Mutating a minibinder against a bacterial response regulator

The target is a bacterial response regulator containing a CheY-like receiver domain and a winged-helix DNA-binding domain.

Target sequence, possibly a single domain: MTRERKPVILLIEDNPGDVRLTCKTLEKRKIEAEVVVVKDGAEAMAYLRQSERQADARLPDIILLDLNLPKKDGREILAEIKQDPQLMVIPVIALTSSKSEDDVVRSYRLQANSYIIKPSSWDEYERVISATLNYWLRIAKLPDR

Starting binder sequence: SRRERMKEIMMYNIRALREYIREVKASSDSSEAEIKALKNELESNKEQLRRFFGDESEEVKDVLQ

Co-folded model of the target and the binder:
Amino acid sequence: MTRERKPVILLIEDNPGDVRLTCKTLEKRKIEAEVVVVKDGAEAMAYLRQSERQADARLPDIILLDLNLPKKDGREILAEIKQDPQLMVIPVIALTSSKSEDDVVRSYRLQANSYIIKPSSWDEYERVISATLNYWLRIAKLPDR
Amino acid sequence: SRRERMKEIMMYNIRALREYIREVKASSDSSEAEIKALKNELESNKEQLRRFFGDESEEVKDVLQ
């Protein structure tokens, strides 16, 4: 018996344009995944902890986290995820518009699994997101949770 | 053990990512941004393996090279 469930991607992003670009990228590249969108850290943590209140709740298979969220620095969300024994195993791909060396180093210190500098062109962004998601969703092994 | 399973998964993923990068580089339609992102990911995953398991075996050391 083989009923495959679609991977679940949690997209933590407050920019509607970037949300649409990510969703269109998945569709164009035929990456079968359910995308759950939240726009800030409070919504993200509420989603990630809903399994404590709902027996059939499912953790995402991968998290796309925009580091440039309003109010709460995305690095604080990353740290909170990686300090939780149940959540730390979920791969986190950090998205940033900064090319500074300090941002790269801080992402490694917070144990992001990958990080993507948002390119200025939509075609380039599409290629980068597609390559990264193809690796994590189709090639990499993910630990059981 | 859970720790041993995590080590094996991390080593597998690093090897698989290296191979994936080779395939992408050989593709005529790949971009430098694509390849750079995957190489950054490879280095991040190697750093995590090194941090948690770096002295444990020759296999781990081989994967880190």
């Amino acid at each position: 018996m083989t009923r495959e469930r679609k991977p679940v991607i949690l997209l933590i992003e407050d920019n509607p344009g970037d949300v649409r670009l990510t969703c269109k990228t998945l569709e164009k590249r035929k990456i079968e995944a359910e995308v759950v969108v939240v726009k800030d850290g409070a919504e993200a943590m509420a989603y990630l902890r809903q399994s404590e209140r709902q027996a059939d709740a499912r953790l995402p298979d991968i998290i796309l986290l925009d580091l440039n969220l309003p109010k709460k620095d995305g690095r604080e969300i990353l740290a909170e995820i990686k300090q939780d024994p149940q959540l730390m195993v979920i791969p986190v791909i950090a998205l940033t518009s900064s090319k500074s060396e300090d941002d790269v180093v801080r992402s490694y210190r917070l144990q992001a699994n990958s990080y993507i500098i948002k390119p200025s062109s939509w075609d380039e962004y599409e290629r980068v997101i597609s390559a990264t998601l193809n690796y994590w969703l189709r090639i990499a092994k993910l630990p059981d949770r | 053990s859970r720790r041993e399973r995590m080590k094996e998964i991390m080593m597998y993923n690093i090897r698989a990512l290296r191979e994936y990068i080779r395939e992408v580089k050989a593709s005529s339609d790949s971009s430098e941004a694509e390849i750079k992102a995957l190489k950054n990911e490879l280095e991040s995953n190697k750093e995590q393996l090194r941090r948690f398991f770096g002295d444990e075996s020759e296999e781990v050391k081989d994967v880190l090279q």

All structures and binding effects here are computed predictions, and none has been measured.

What M6H does to predicted binding is leave it about as is. In the binder's first helix, methionine rests against target Pro143, while histidine lies against Val89, apparently an even trade. The starting design remains the running best.

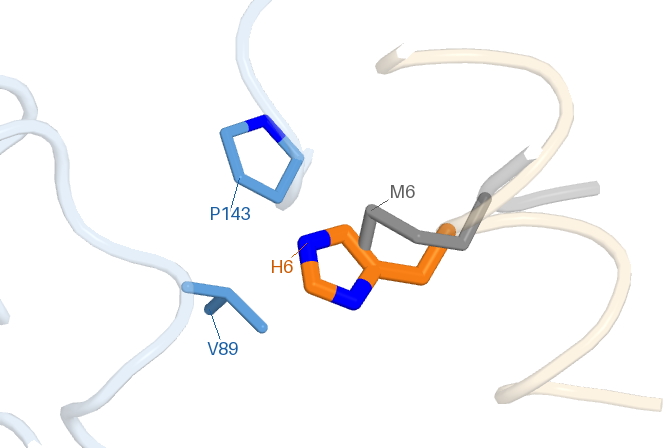
M6H beside target Val89 and Pro143, with the old side chain gray, the new one orange and target residues blue. In every panel, a dashed line is a polar contact in that particular model; the text counts only contacts that most of the models share.

Once F52E is introduced, the binder is predicted to be neither tighter nor weaker. Neither side chain at this second-helix position holds a steady target contact. Binder Gln48 loses its hydrogen bond to the backbone of target Ala112 at no evident cost. The mutation is not kept.

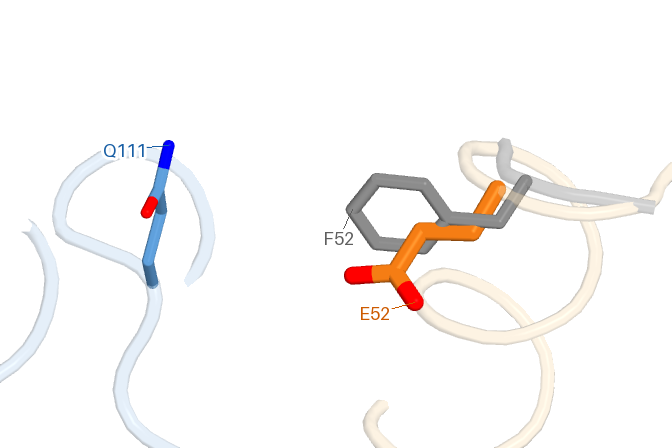
F52E with target Gln111.

Evaluated Y20L. This mutant is predicted to bind far more weakly than the running best and is dropped. Leucine preserves this first-helix position's packing against target Tyr135 and Ile139, but cannot make tyrosine's hydrogen bond to Asn134. Nonpolar contact alone seems insufficient here.

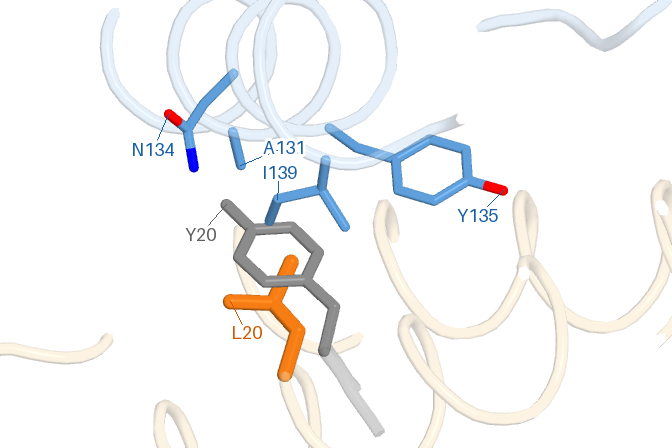
Y20L with target Ala131, Asn134, Tyr135 and Ile139.

Think of M6Y+E23A+Q48L as a predicted upgrade to binding. Binder Tyr6 spans target Val89 and Pro143, where methionine reaches only the proline. In the second helix, Leu48 trades glutamine's hydrogen bonds to the target backbone at Gln111 and Ala112 for packing against Leu110, Gln111 and Asn113. Binder position 23 stays off the interface. Broader packing may explain the gain, though no single mutation can be credited. This mutant becomes the running best.

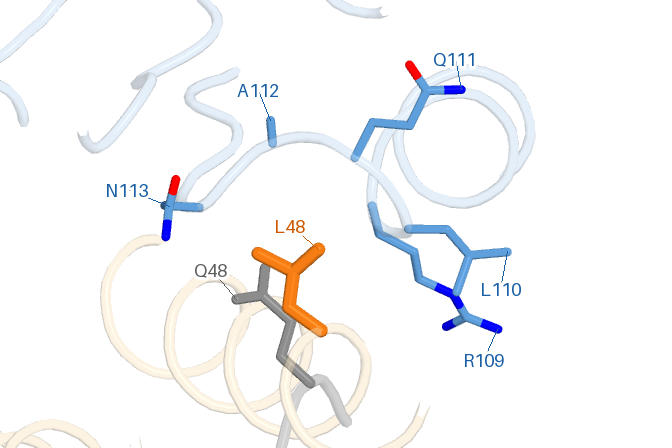
Q48L with target Leu110, Gln111, Ala112 and Asn113.

For this binder, A37S+L38P+R51G is predicted to hinder binding severely. Beforehand, binder Ala37 and Leu38 sit against target Val128 and Ala131, and binder Arg51 grazes target Leu110 and Gln111. The mutant cannot be placed reliably on the target and is discarded. Proline and glycine both tend to destabilize helices, so damage to the second helix is plausible.

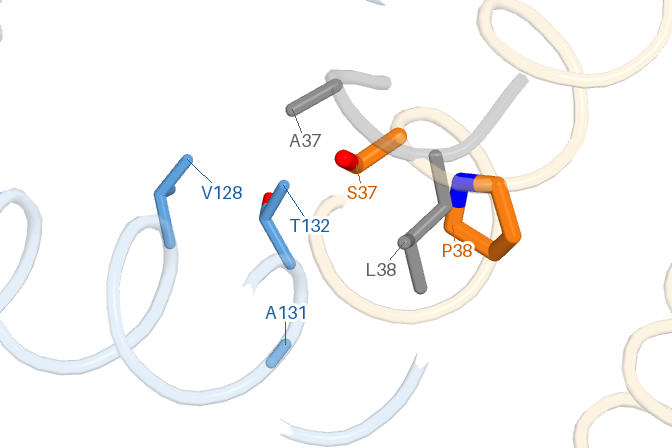
A37S+L38P with target Val128, Ala131 and Thr132.

Binding is modelled for I14V+D29I+E41N, which hurts it badly. In the second helix, binder Asn41 hydrogen-bonds to target Ser114 but gives up glutamate's contacts with Tyr135 and Trp136. The binder's loop loses its backbone hydrogen bond from position 29 to target Arg127, and binder Tyr20 loses its bond to target Asn134. Binder position 14 still only brushes target Tyr135. The losses cannot be separated, and all three mutations are dropped.

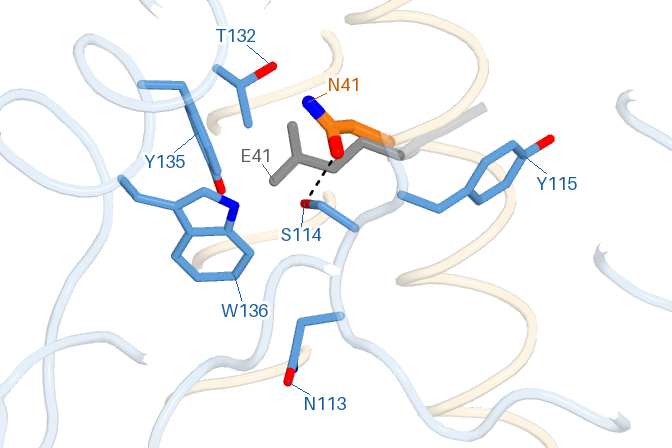
E41N with target Ser114, Tyr135 and Trp136.

What N40L does to predicted binding is strengthen it. Asparagine at this second-helix position has no lasting partner, whereas leucine reaches target Val104 and Tyr115. Covering this nonpolar patch probably outweighs the packing lost by binder Glu34 and Ala37. N40L joins the running best.

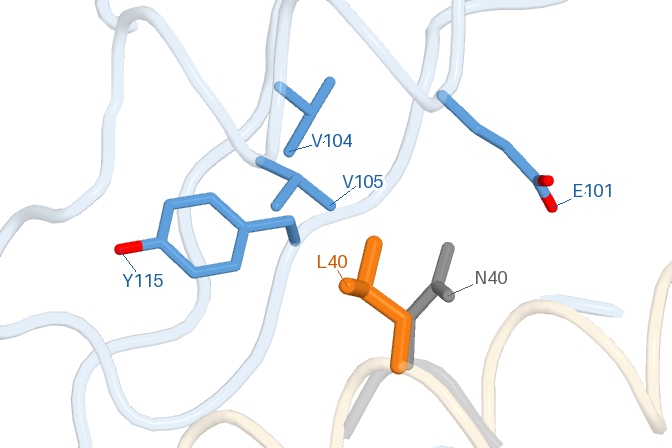
N40L with target Glu101, Val104, Val105 and Tyr115.

Once Y20H is introduced, the binder is expected to be weaker. Histidine still lies against target Tyr135 and Ile139, but tyrosine's hydrogen bonds to Asn134 and the Ala131 backbone disappear. As with leucine, the missing hydroxyl is a likely cause. Tyrosine stays.

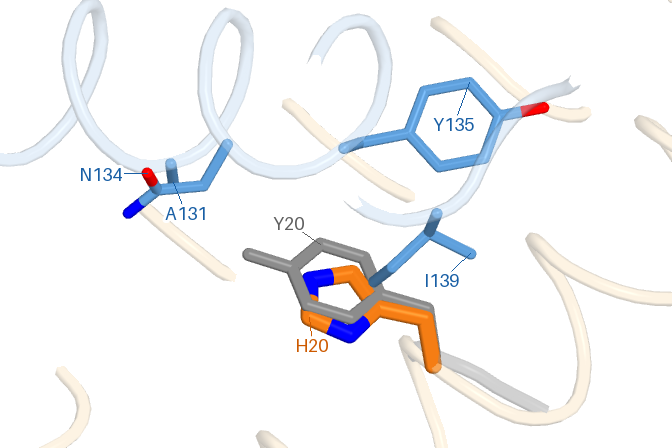
Y20H with target Ala131, Asn134, Tyr135 and Ile139.

Evaluated S31D. This mutant is computed to bind far more weakly than the running best and is set aside. In the binder's loop, serine skims target Arg127, while aspartate forms a salt bridge with it, and binder Asp29 loses its backbone bond to that arginine. The contacts do not explain so large a drop, but they show that a new salt bridge need not help.

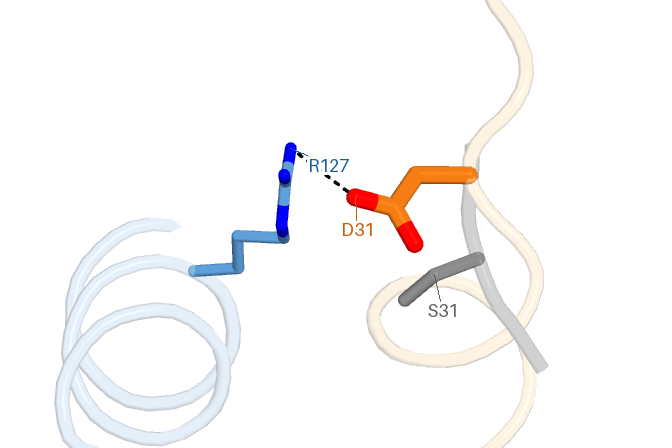
S31D with target Arg127.

Think of E41T as an upgrade to modelled binding. Threonine keeps glutamate's packing against target Ser114, Tyr135 and Trp136, and hydrogen-bonds to Ser114 instead of Trp136. A compact, uncharged side chain may be easier to bury here, and this one retains the aromatic contacts that asparagine lacks. E41T is carried forward.

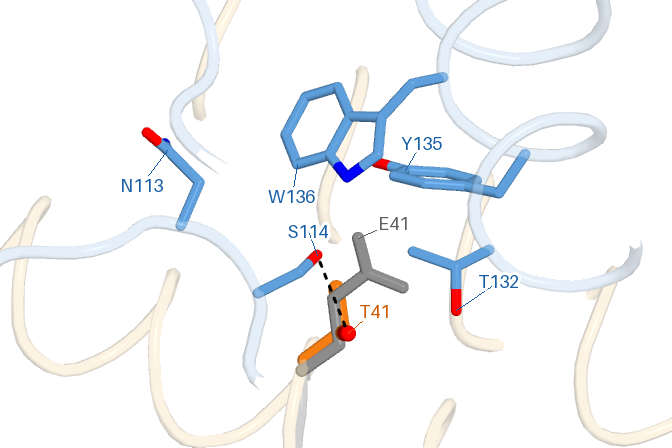
E41T with target Ser114, Tyr135 and Trp136.

For this binder, A16L+E34F+F52Y greatly hinders predicted binding. In the second helix, binder Phe34 lies against target Val128 and Ala131 but forfeits glutamate's salt bridge to Arg127. Binder Leu16 meets target Ile139 more fully than alanine does. Position 52, by now touching target Lys82 and Met88, keeps Met88 as tyrosine and hydrogen-bonds to the Lys82 backbone. Elsewhere, binder Asp29 and Leu40 lose target Arg127 and Tyr115, respectively. The missing charge pair and leucine packing may both contribute. None of these mutations is kept.

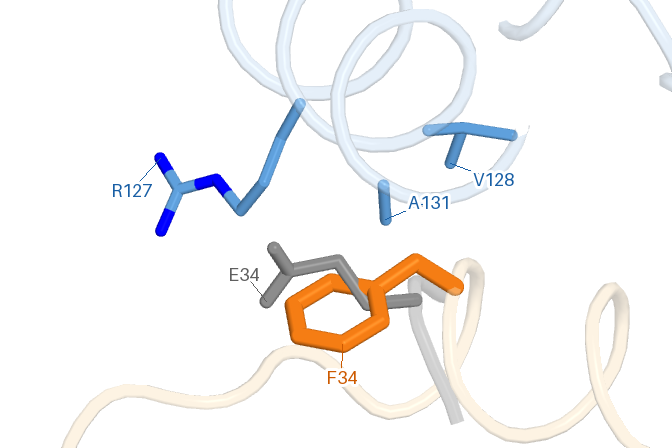
E34F with target Arg127, Val128 and Ala131.

Binding is modelled for S31T, which neither helps nor hurts it. Threonine sits more snugly against target Arg127 than serine does, without aspartate's penalty, suggesting that this loop position prefers an uncharged residue. Serine stays.

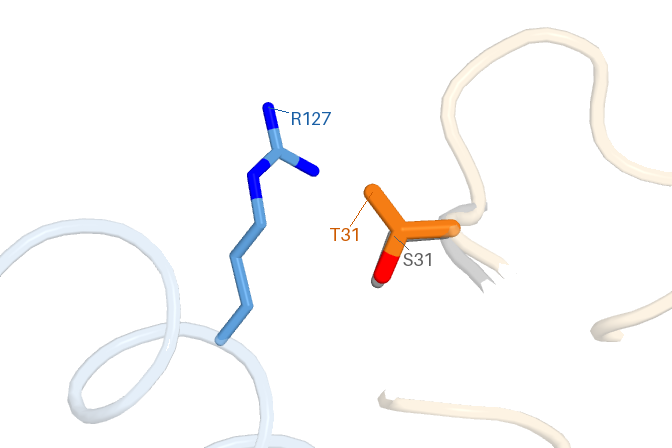
S31T with target Arg127.

What Y12F does to predicted binding is leave it essentially unchanged. Either ring lies against target Lys141 from the first helix, so this hydroxyl appears dispensable. The running best keeps Tyr12.

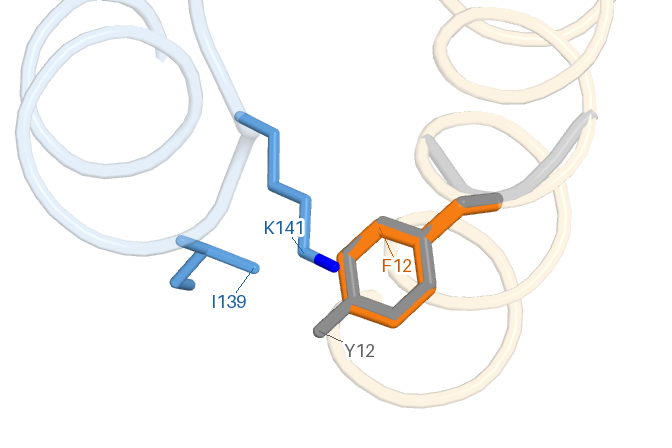
Y12F with target Ile139 and Lys141.

Once S30Q+K36R+E43N is introduced, the binder is expected to be neither tighter nor weaker. In the second helix, binder Arg36 only grazes target Glu101, where lysine forms a salt bridge. Binder position 30 loses a faint contact with target Arg127, and position 43 has no steady partner either way. The salt bridge seems to add little, and the mutant is not kept.

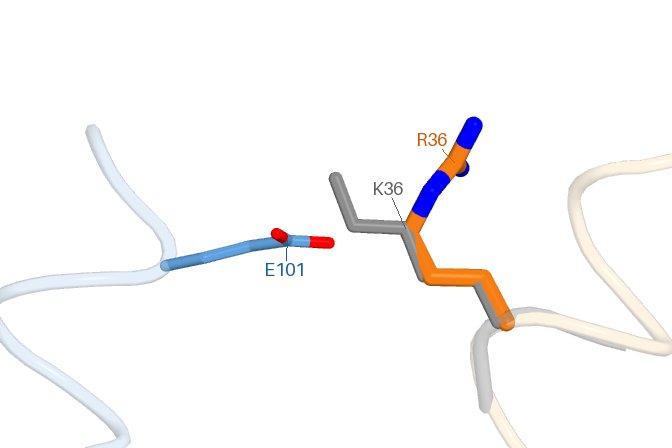
K36R with target Glu101.

Evaluated A33G+N45T+E47A. This mutant is predicted to bind about as strongly as the running best, which stays. Along the second helix, binder Gly33 swaps packing on target Glu124 for a hydrogen bond from its own backbone. Binder Thr45 keeps the bond to the backbone of target Asn113 but loses asparagine's other contacts with Asn113 and Trp136. Binder Ala47 newly brushes target Leu110. Small gains and losses may cancel.

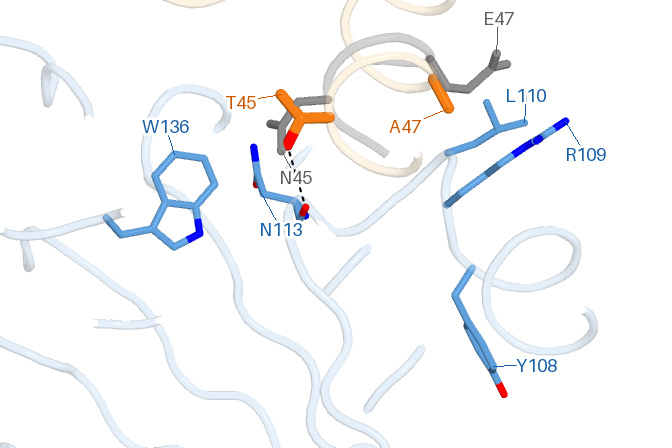
N45T+E47A with target Leu110, Asn113 and Trp136.

Think of N45I as neutral for predicted binding. Isoleucine gives up the hydrogen bonds to target Asn113 and settles against Tyr135 and Trp136, so nonpolar contact apparently can substitute for polar contact here. Asparagine is retained.

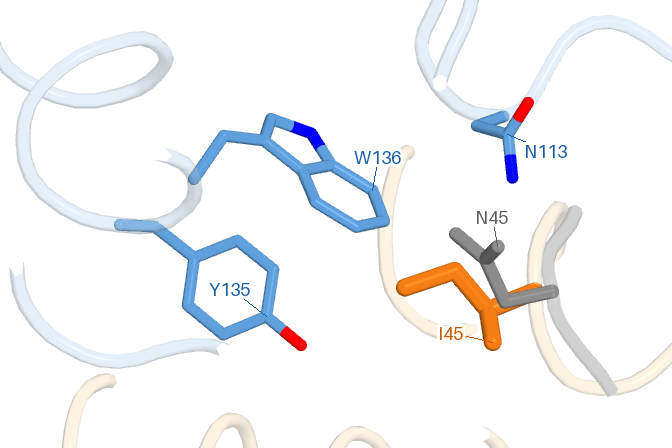
N45I with target Asn113, Tyr135 and Trp136.

For this binder, D29L is computed to be binding-neutral and is not adopted. The loop's backbone hydrogen bond to target Arg127 gives way to a glancing contact. Losing that bond is therefore unlikely, alone, to explain the earlier drops.

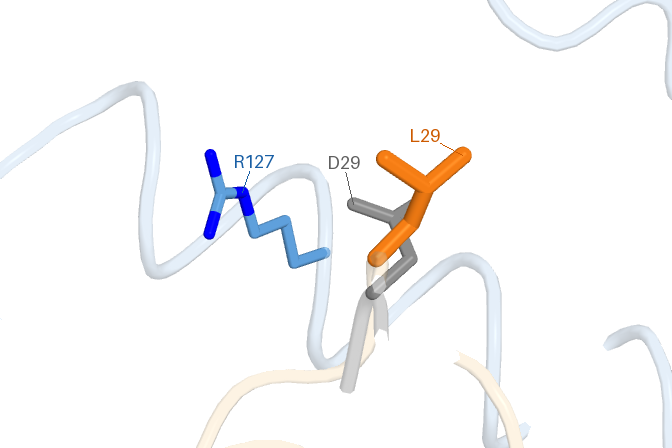
D29L with target Arg127.

The best design overall carries M6Y+E23A+N40L+E41T+Q48L. It is predicted to bind far better than the start, with a confidently modelled interface.

Final sequence: SRRERYKEIMMYNIRALREYIRAVKASSDSSEAEIKALKLTLESNKELLRRFFGDESEEVKDVLQ

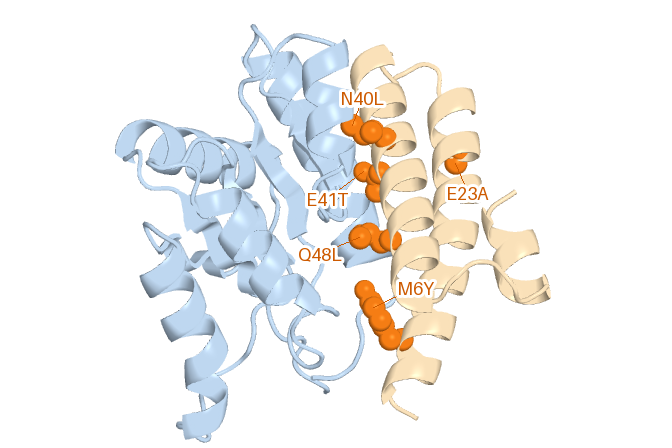
The final complex, with the target pale blue, the binder pale orange and side chains that differ from the start as orange spheres.

Against this target, the predictions favor broad packing from both helices, supported by selected hydrogen bonds. The clearest preferences are tyrosine at binder position 20, bonding to target Asn134 beside Tyr135 and Ile139; leucine at 40, against target Tyr115; and small, uncharged threonine at 41, against target Ser114, Tyr135 and Trp136. Binder Tyr6, on target Met88, Val89 and Pro143, and binder Leu48, on target Gln111 and Asn113, are favored as part of a group. Either tyrosine or phenylalanine at binder position 12 serves against target Lys141, and positions 29 and 45 tolerate some change.

The predictions disfavor leucine or histidine at binder position 20 and aspartate at 31. Less certainly, since the evidence comes from combined mutations, they also argue against helix breakers in the middle of the second helix and against giving up binder Glu34 opposite target Arg127.